Engineer: What surface does this nanobody cover on the PIN domain-containing protein from Moraxella?

Analyst: A mostly helical face, with a hydrophobic patch flanked by polar and acidic side chains. Structures and binding changes here all come from computation, not measurement.

Engineer: The target sequence is MNKSCFFDSNILIYAMSDDYPKNQIAQELLNTHHVVISTQVINEFCNVMIKKRYVDFDKLTYIISAFANDYDILTVDTKLAIHALNIKAKYHYSYWDSLMIACALQSNTPILYSEDMHHNHIIENKLTIINPFYKENP

The starting nanobody is QVQLVESGGGLVRTGGSLRLSCAASGSLSGLVQDKWYRQAPGLQREWIATIFSPNLVFYASSVEGRFTGSRENEETVYLYLNNLEPEDTAVYYCEVTDLEIKETYWGQGTQVTVSS

Predicted complex (target, then binder):
């Protein structure tokens, strides 16, 4: 069952890493959902992959081409930047996290997968932020 | 037009191994994305593997550690199935996308049947 979900850059980065078991969890999510991301996600992914050298630099073009083929990619524009400022004012996330949330809302996805935001936070009664690596501990 | 033909399926006992191949009958660019799927009767098609490079292959948790995917030349991609279980019984399909021209091709499938 392929649900449409929005993904933060950290999920794509884990999928390309050797950090088990997070890499396996990320890989399975990305291949069992209809994936929506933004150009912010692409840029953050490229920056981290270059810095960490998880893949050969010449492979990055191939990976981005595969993402463009497989995923819906939302272009970040000034309307979304303004929406991110409103999200930041209301929910007090960082600007970059608020932009991620604004993009997820614009894409009409019910779930935003991210490790770095508050697990189970519901935004505007429309979007639930899920940390797919979250472990319930008493 | 590129056509893909899967082969290598068959009947094996639990614990057995098979090598599936997916051969292209035409020219693919040097920039391709390979995936394997399977479908058991009455179930939805299940993603098995995505091959990015020889050193980077994503696997479904149901097959991780038992299956290996590899593109060994421009024309053929393989899926090595080890330690097969009856639950692996399905028709196996390859999907190849030529990323240069943004065309996706599927094969007709090859049947794998795992008996006790």
């Amino acid at each position: 069952m392929n649900k449409s979900c929005f993904f933060d850059s950290n999920i794509l980065i884990y999928a390309m890493s050797d950090d088990y078991p997070k890499n396996q969890i990320a890989q399975e999510l990305l291949n069992t959902h209809h994936v929506v991301i933004s150009t912010q996600v692409i840029n953050e992914f490229c920056n981290v992959m270059i810095k960490k050298r998880y893949v050969d630099f010449d492979k990055l073009t191939y990976i981005i081409s595969a993402f463009a083929n497989d995923y819906d990619i939302l272009t970040v524009d000034t309307k979304l930047a303004i929406h991110a400022l409103n999200i930041k004012a209301k929910y007090h996330y960082s600007y970059w996290d608020s932009l991620m949330i604004a993009c997820a809302l614009q894409s009409n996805t019910p779930i935003l997968y991210s490790e770095d935001m508050h697990h189970n936070h519901i935004i505007e009664n429309k979007l639930t932020i899920i940390n797919p690596f979250y472990k319930e501990n008493p | 037009q590129v056509q893909l033909v899967e082969s290598g399926g068959g009947l094996v006992r639990t614990g057995g191994s098979l090598r599936l191949s997916c051969a292209a009958s035409g020219s693919l660019s040097g920039l391709v994305q390979d995936k394997w799927y399977r479908q058991a009767p009455g179930l939805q098609r299940e993603w098995i593997a995505t091959i990015f490079s020889p050193n980077l292959v994503f696997y479904a948790s149901s097959v991780e550690g038992r299956f290996t995917g590899s593109r060994e030349n421009e024309e053929t991609v393989y899926l090595y199935l080890n330690n097969l279980e009856p639950e692996d019984t399905a028709v196996y399909y390859c999907e190849v996308t030529d990323l240069e021209i943004k065309e996706t091709y599927w094969g007709q499938g090859t049947q794998v049947t795992v008996s006790s």

Numbering runs sequentially along each chain, with no antibody scheme. The first mutant changes the binder's L to I at position 31, K to S at 35, L to W at 56 and F to T at 58. L31 rests on target Y62, K35 pairs with target D70, L56 grazes target M16 and V55, and F58 covers target A15, M16 and Q27. What happens?

Analyst: Binding is predicted to weaken greatly, and no reliable pose emerges. Losing a salt bridge and an aromatic ring could both matter.

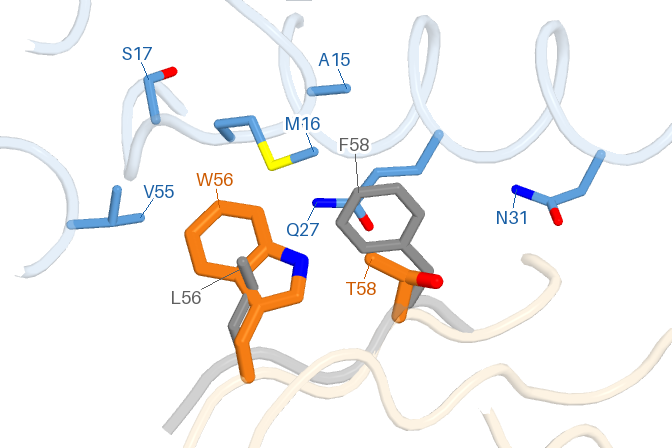
L to W at position 56 and F to T at 58, overlaid on the earlier pose near target A15, M16, Q27 and V55, with old side chains gray, new ones orange and target residues blue. Dashes in these pictures mark polar contacts in a single prediction; the text goes by what most predictions agree on, which may be fewer bonds.

Engineer: What about L to I at position 56 and Y to L at 59, both in CDR2? Y59's backbone hydrogen-bonds to target Q24.

Analyst: Expected affinity is about unchanged, so the start remains the running best. I56 still grazes the same residues, and L59 keeps the bond, which needs no ring.

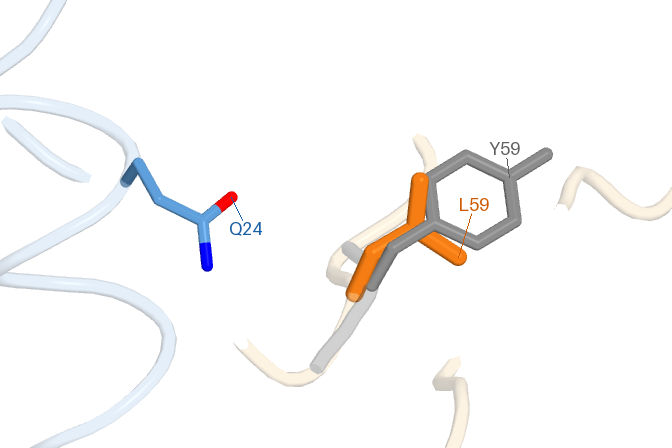
Y to L at position 59, beside target Q24.

Engineer: Staying in CDR2, take T to V at position 50, F to Y at 52, L to F at 56 and F to I at 58. T50 hydrogen-bonds to target N31, and F52 lies against target M16.

Analyst: The mutant is inferior by the score, with an uncertain pose. Valine lacks threonine's hydroxyl, but no single substitution can be blamed.

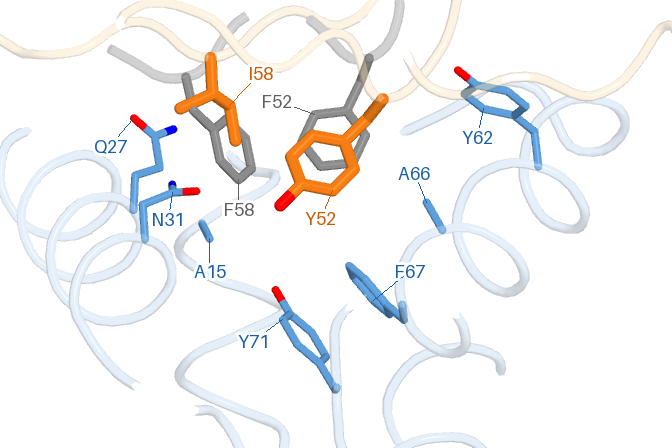
F to Y at position 52 and F to I at 58, near target A15, Q27, Y62 and F67.

Engineer: And F to Y at position 52 alone?

Analyst: That is predicted to strengthen binding, and it becomes the running best. Y52 keeps target M16 and adds Y62 and F67, so broader aromatic packing probably helps.

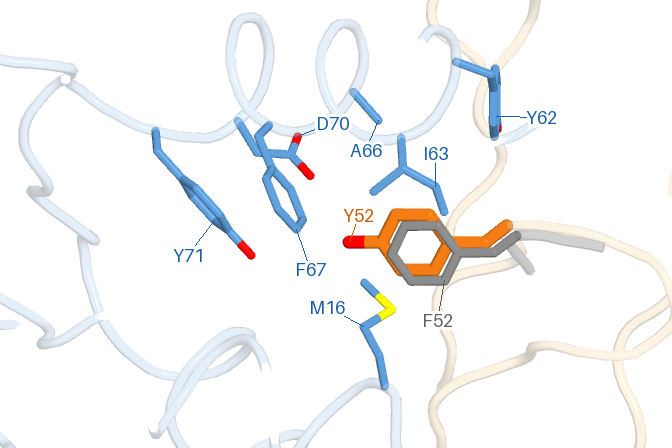
F to Y at position 52, among target M16, Y62 and F67.

Engineer: On that background, what does K to N at position 35 do? This CDR1 lysine has the salt bridge to target D70.

Analyst: It is expected to reduce affinity sharply, and the binder cannot be placed with confidence. Asparagine is shorter and neutral, so it probably leaves D70 without a partner.

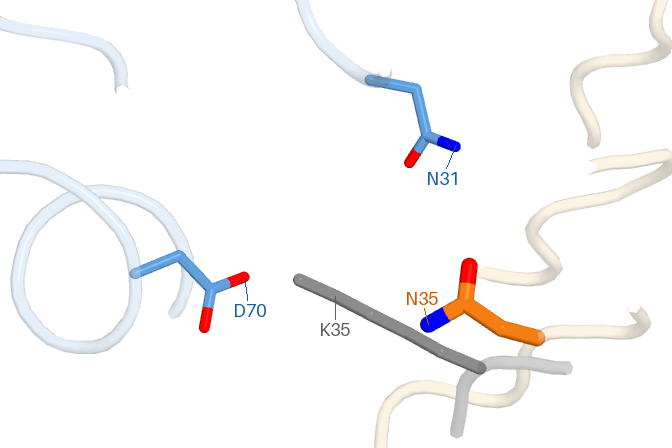
K to N at position 35, near target N31 and D70.

Engineer: How about T to N at position 50, the hydrogen-bond partner of target N31?

Analyst: The modelled interface holds roughly level, and threonine stays. N50 makes the bond too, suggesting either small polar group serves, although binder W47 loses packing against target E28.

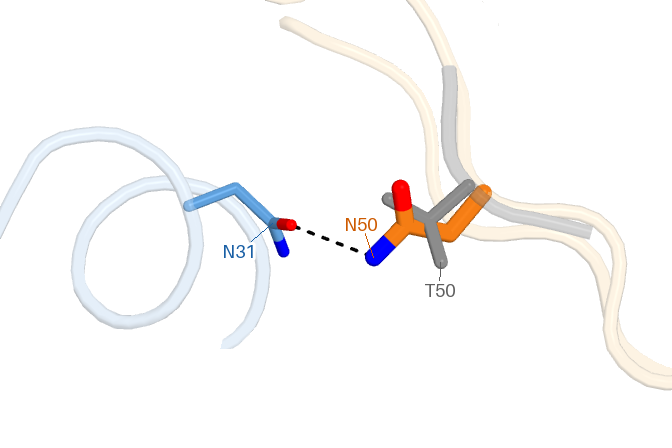
T to N at position 50, beside target N31.

Engineer: Next come Q to R at position 33 and E to R at 103. Q33 in CDR1 brushes target Y62, A66 and D70, while E103 in CDR3 has no lasting contact.

Analyst: Together they are predicted to stabilize the complex, and both carry forward. R33 forms a salt bridge with D70 as K35 loses its own, and binder Y52 gains a backbone hydrogen bond to Y62. R103 makes no steady contact. Arginine suits the acidic site, but neither substitution is isolated.

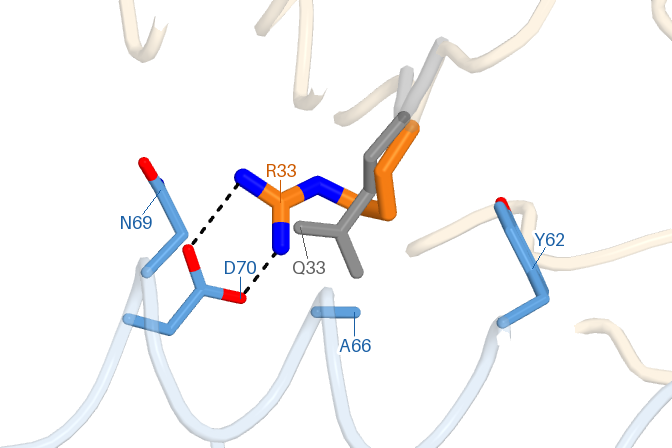
Q to R at position 33, near target Y62, A66 and D70.

Engineer: What of F to L at position 58 with K to R at 102? F58 covers target A15, M16 and Q27; K102 in CDR3 just reaches target N69.

Analyst: Predicted binding weakens severely, with no dependable pose. Leucine may be too small to replace the ring, though the arginine could contribute.

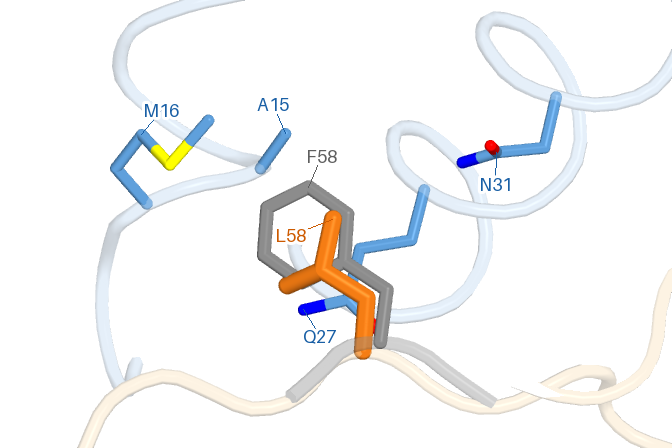
F to L at position 58, near target A15, M16 and Q27.

Engineer: Consider L to K at position 31 and L to F at 56. L31 rests on target Y62, and L56 now sits against target M16 and I63.

Analyst: The modelled interface deteriorates. K31 still meets Y62 and F56 adds target V55, but binder Y52 loses its packing on Y62. The bulkier ring or new charge may disturb that fit.

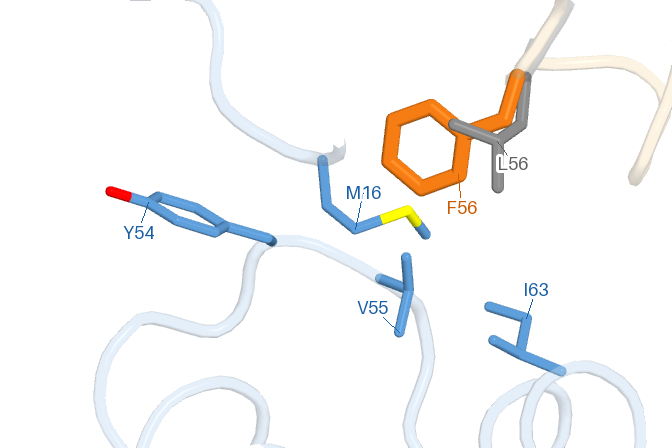
L to F at position 56, among target M16, V55 and I63.

Engineer: Now L to V at position 31, R to Y at 33, T to Q at 50 and L to S at 99. The first three contact target Y62, D70 and N31 respectively; L99 in CDR3 lies across Y62, A66 and N69.

Analyst: This mutant is far inferior by the score, and its placement is unresolved. Tyrosine cannot form the salt bridge and serine offers little hydrophobic surface, so either could be costly.

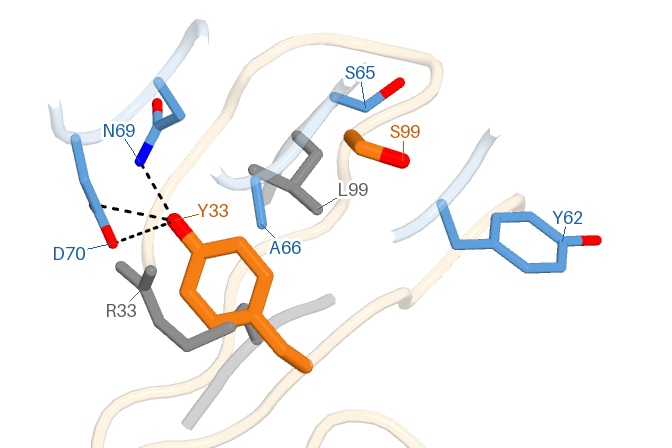
R to Y at position 33 and L to S at 99, near target Y62, A66, N69 and D70.

Engineer: What about K to H at position 35 and F to M at 58? K35 now only skims target N31 and D70, while F58 covers its usual patch.

Analyst: Expected affinity falls steeply. H35 skims the same pair and M58 keeps target A15, M16 and Q27, but binder W47 loses its hydrogen bond to N31. These contacts hardly explain so large a drop.

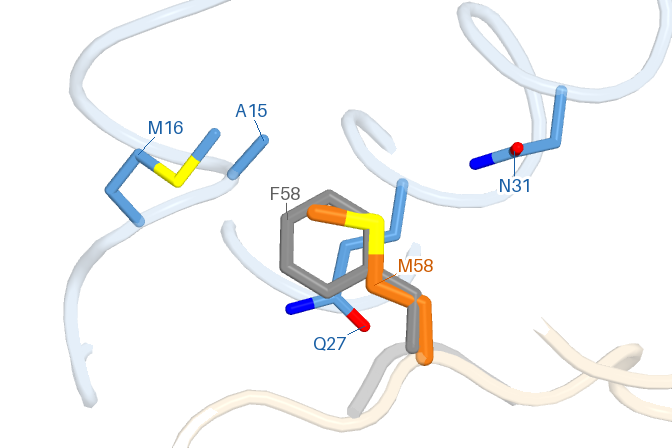
F to M at position 58, near target A15, M16 and Q27.

Engineer: And Y to S at position 52? The tyrosine presses on target Y62 and A66, and has a backbone hydrogen bond to Y62.

Analyst: That is predicted to destabilize the complex badly, leaving no trustworthy pose. Serine probably leaves empty the space that either aromatic ring fills.

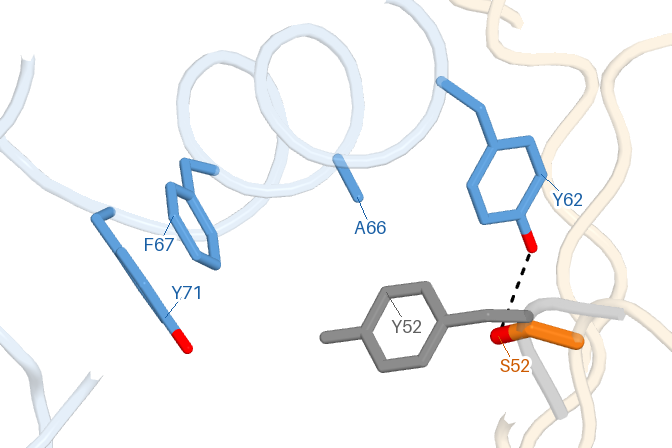
Y to S at position 52, near target Y62, A66 and F67.

Engineer: Take L to P at position 31, Y to F at 52, T to S at 97 and K to R at 102. L31 and Y52 contact target Y62, while T97 and K102 in CDR3 graze target N69.

Analyst: The modelled interface improves, making this the running best. P31 and F52 retain the earlier contacts, so the tyrosine hydroxyl looks dispensable here. S97 hydrogen-bonds to N69, R102 rests on target A68, and binder L99 adds target S65. A closer CDR3 fit may explain the gain, but the credit is shared.

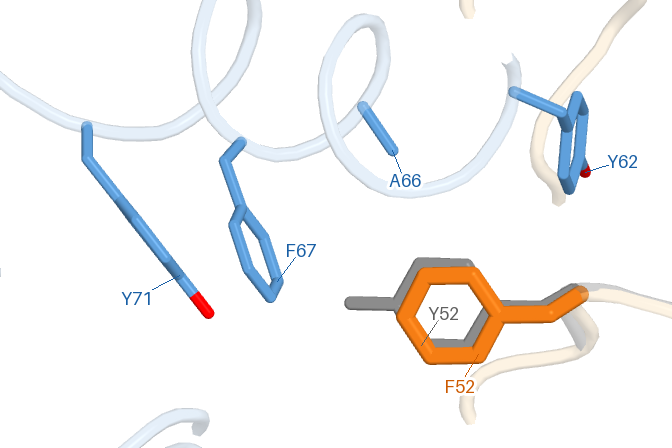
Y to F at position 52, near target Y62, A66 and F67.

Engineer: Then K to M at position 35, L to D at 56, S to L at 97 and L to I at 99? K35 again pairs with target D70, L56 meets target M16 and I63, S97 bonds to target N69, and L99 spans Y62, S65, A66 and N69.

Analyst: Binding is predicted to weaken drastically, without a credible pose. Two polar partners disappear and a charge faces hydrophobic residues, any of which might hurt.

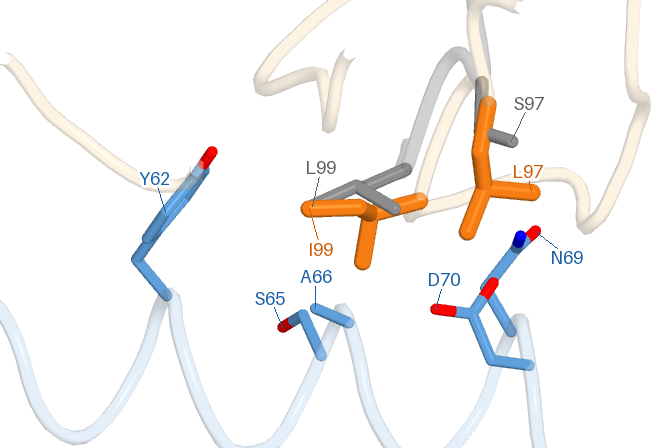
L to I at position 99 and S to L at 97, overlaid on the earlier pose near target Y62, S65, A66 and N69.

Engineer: What does T to L at position 50 do, given threonine's hydrogen bond to target N31?

Analyst: It is expected to reduce affinity. L50 only brushes N31, and binder W47 loses its bond there too, although F52 gains packing on target M16. Since asparagine is tolerated, the position seems to need a small hydrogen-bonding group.

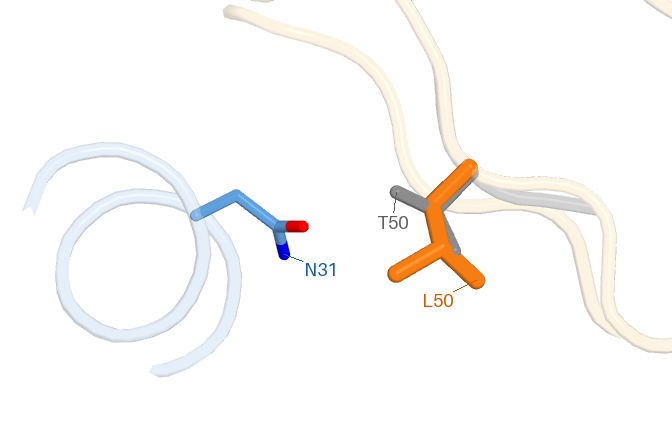
T to L at position 50, beside target N31.

Engineer: How about P to F at position 31, S to N at 53, N to L at 55 and F to L at 58? P31 rests on target Y62, S53 grazes target K59, N55 has no steady contact, and F58 covers target A15, M16 and Q27.

Analyst: The modelled interface deteriorates markedly. F31 adds target S65, N53 makes a backbone bond to Y62, and L55 meets K59. But L58 only skims M16 and Q27, and binder W47 and T50 lose their bonds to target N31, though K35 gains one. The new contacts apparently cannot offset those losses.

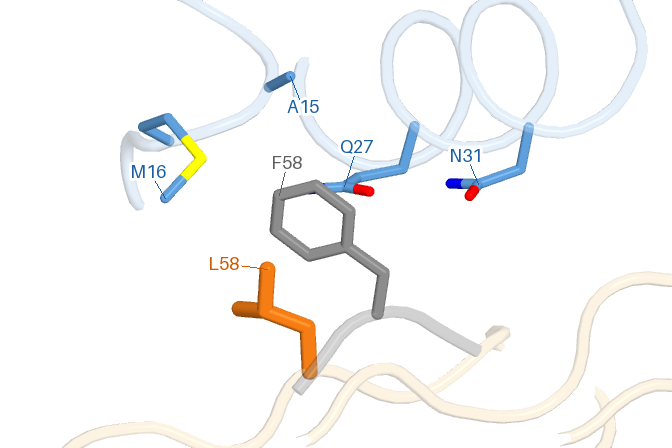
F to L at position 58, near target A15, M16, Q27 and N31.

Engineer: And F to Y at position 52 with F to I at 58? F52 contacts target Y62 and A66, and F58 the same patch as before.

Analyst: By the score, it is much inferior. Y52 trades packing on Y62 for target M16, and I58 keeps only Q27. The hydrogen bond to target Q24 passes from binder Y59 to E64. Tyrosine works at 52 in earlier designs, so isoleucine is the likelier cause.

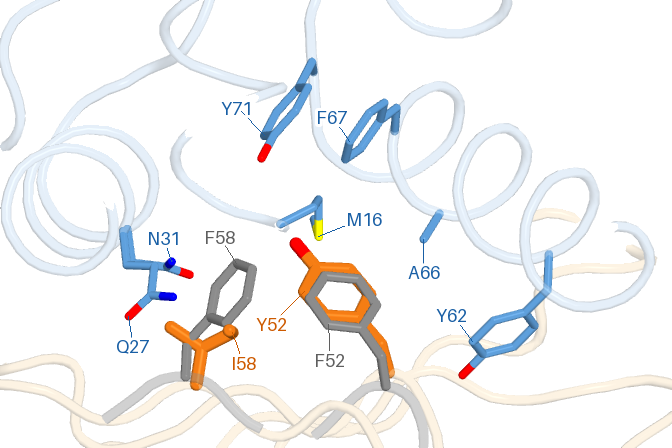
F to Y at position 52 and F to I at 58, near target M16, Q27, Y62 and A66.

Engineer: What about K to R at position 35, L to S at 56, Y to E at 59 and D to L at 98? K35 pairs with target D70, L56 meets target M16 and I63, Y59 bonds to target Q24, and D98 grazes target N69.

Analyst: The set is predicted to destabilize the complex. R35 keeps D70 and bonds to target N31, and L98 still grazes N69, but S56 loses steady contact and E59 loses the Q24 bond. Binder W47 and S61 lose bonds to target N31 and E28, and F58 leaves A15. The CDR2 side probably loosens.

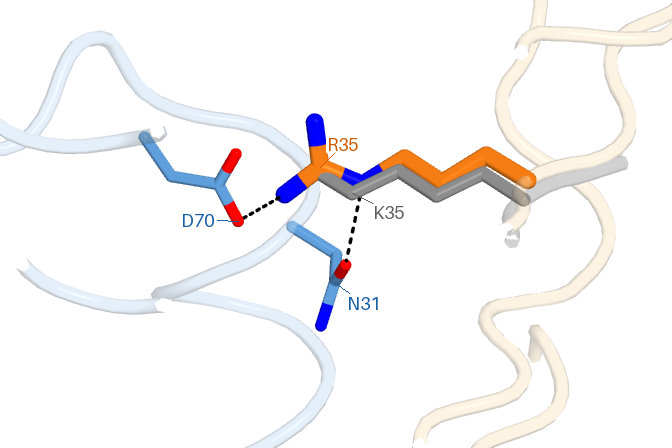
K to R at position 35, near target N31 and D70.

Engineer: Which design is best overall?

Analyst: The one with L to P at position 31, Q to R at 33, T to S at 97, K to R at 102 and E to R at 103. It has a confident pose and is predicted to bind far more strongly than the start.

Its sequence is QVQLVESGGGLVRTGGSLRLSCAASGSLSGPVRDKWYRQAPGLQREWIATIFSPNLVFYASSVEGRFTGSRENEETVYLYLNNLEPEDTAVYYCEVSDLEIRRTYWGQGTQVTVSS

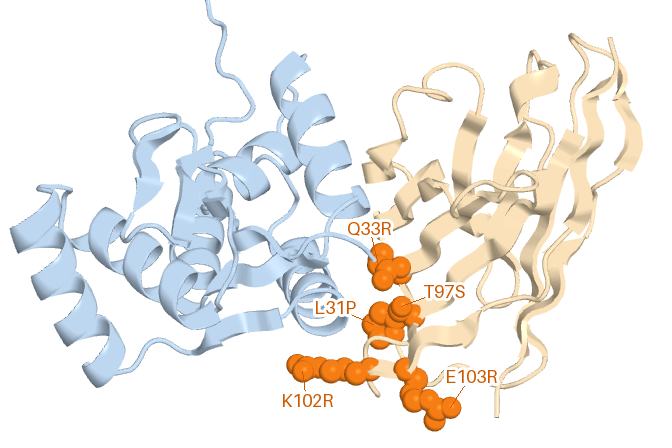
The final complex, with the target pale blue, the binder pale orange and side chains differing from the start as orange spheres.

Engineer: So what does this target want from a binder?

Analyst: The predictions favor an aromatic ring at binder position 52 against target Y62 and A66, and phenylalanine at 58 over A15, M16 and Q27. Leucines at 56 and 99 and proline at 31 extend the packing. Positive side chains at 33 and 35 suit target D70, and small hydrogen-bonding ones at 50 and 97 suit N31 and N69. Framework W47 and S61 hold target N31 and E28, while R102 covers A68.

They disfavor serine at 52, asparagine at 35 and leucine at 50. Every mutant replacing F58 also fares worse, though always alongside other substitutions.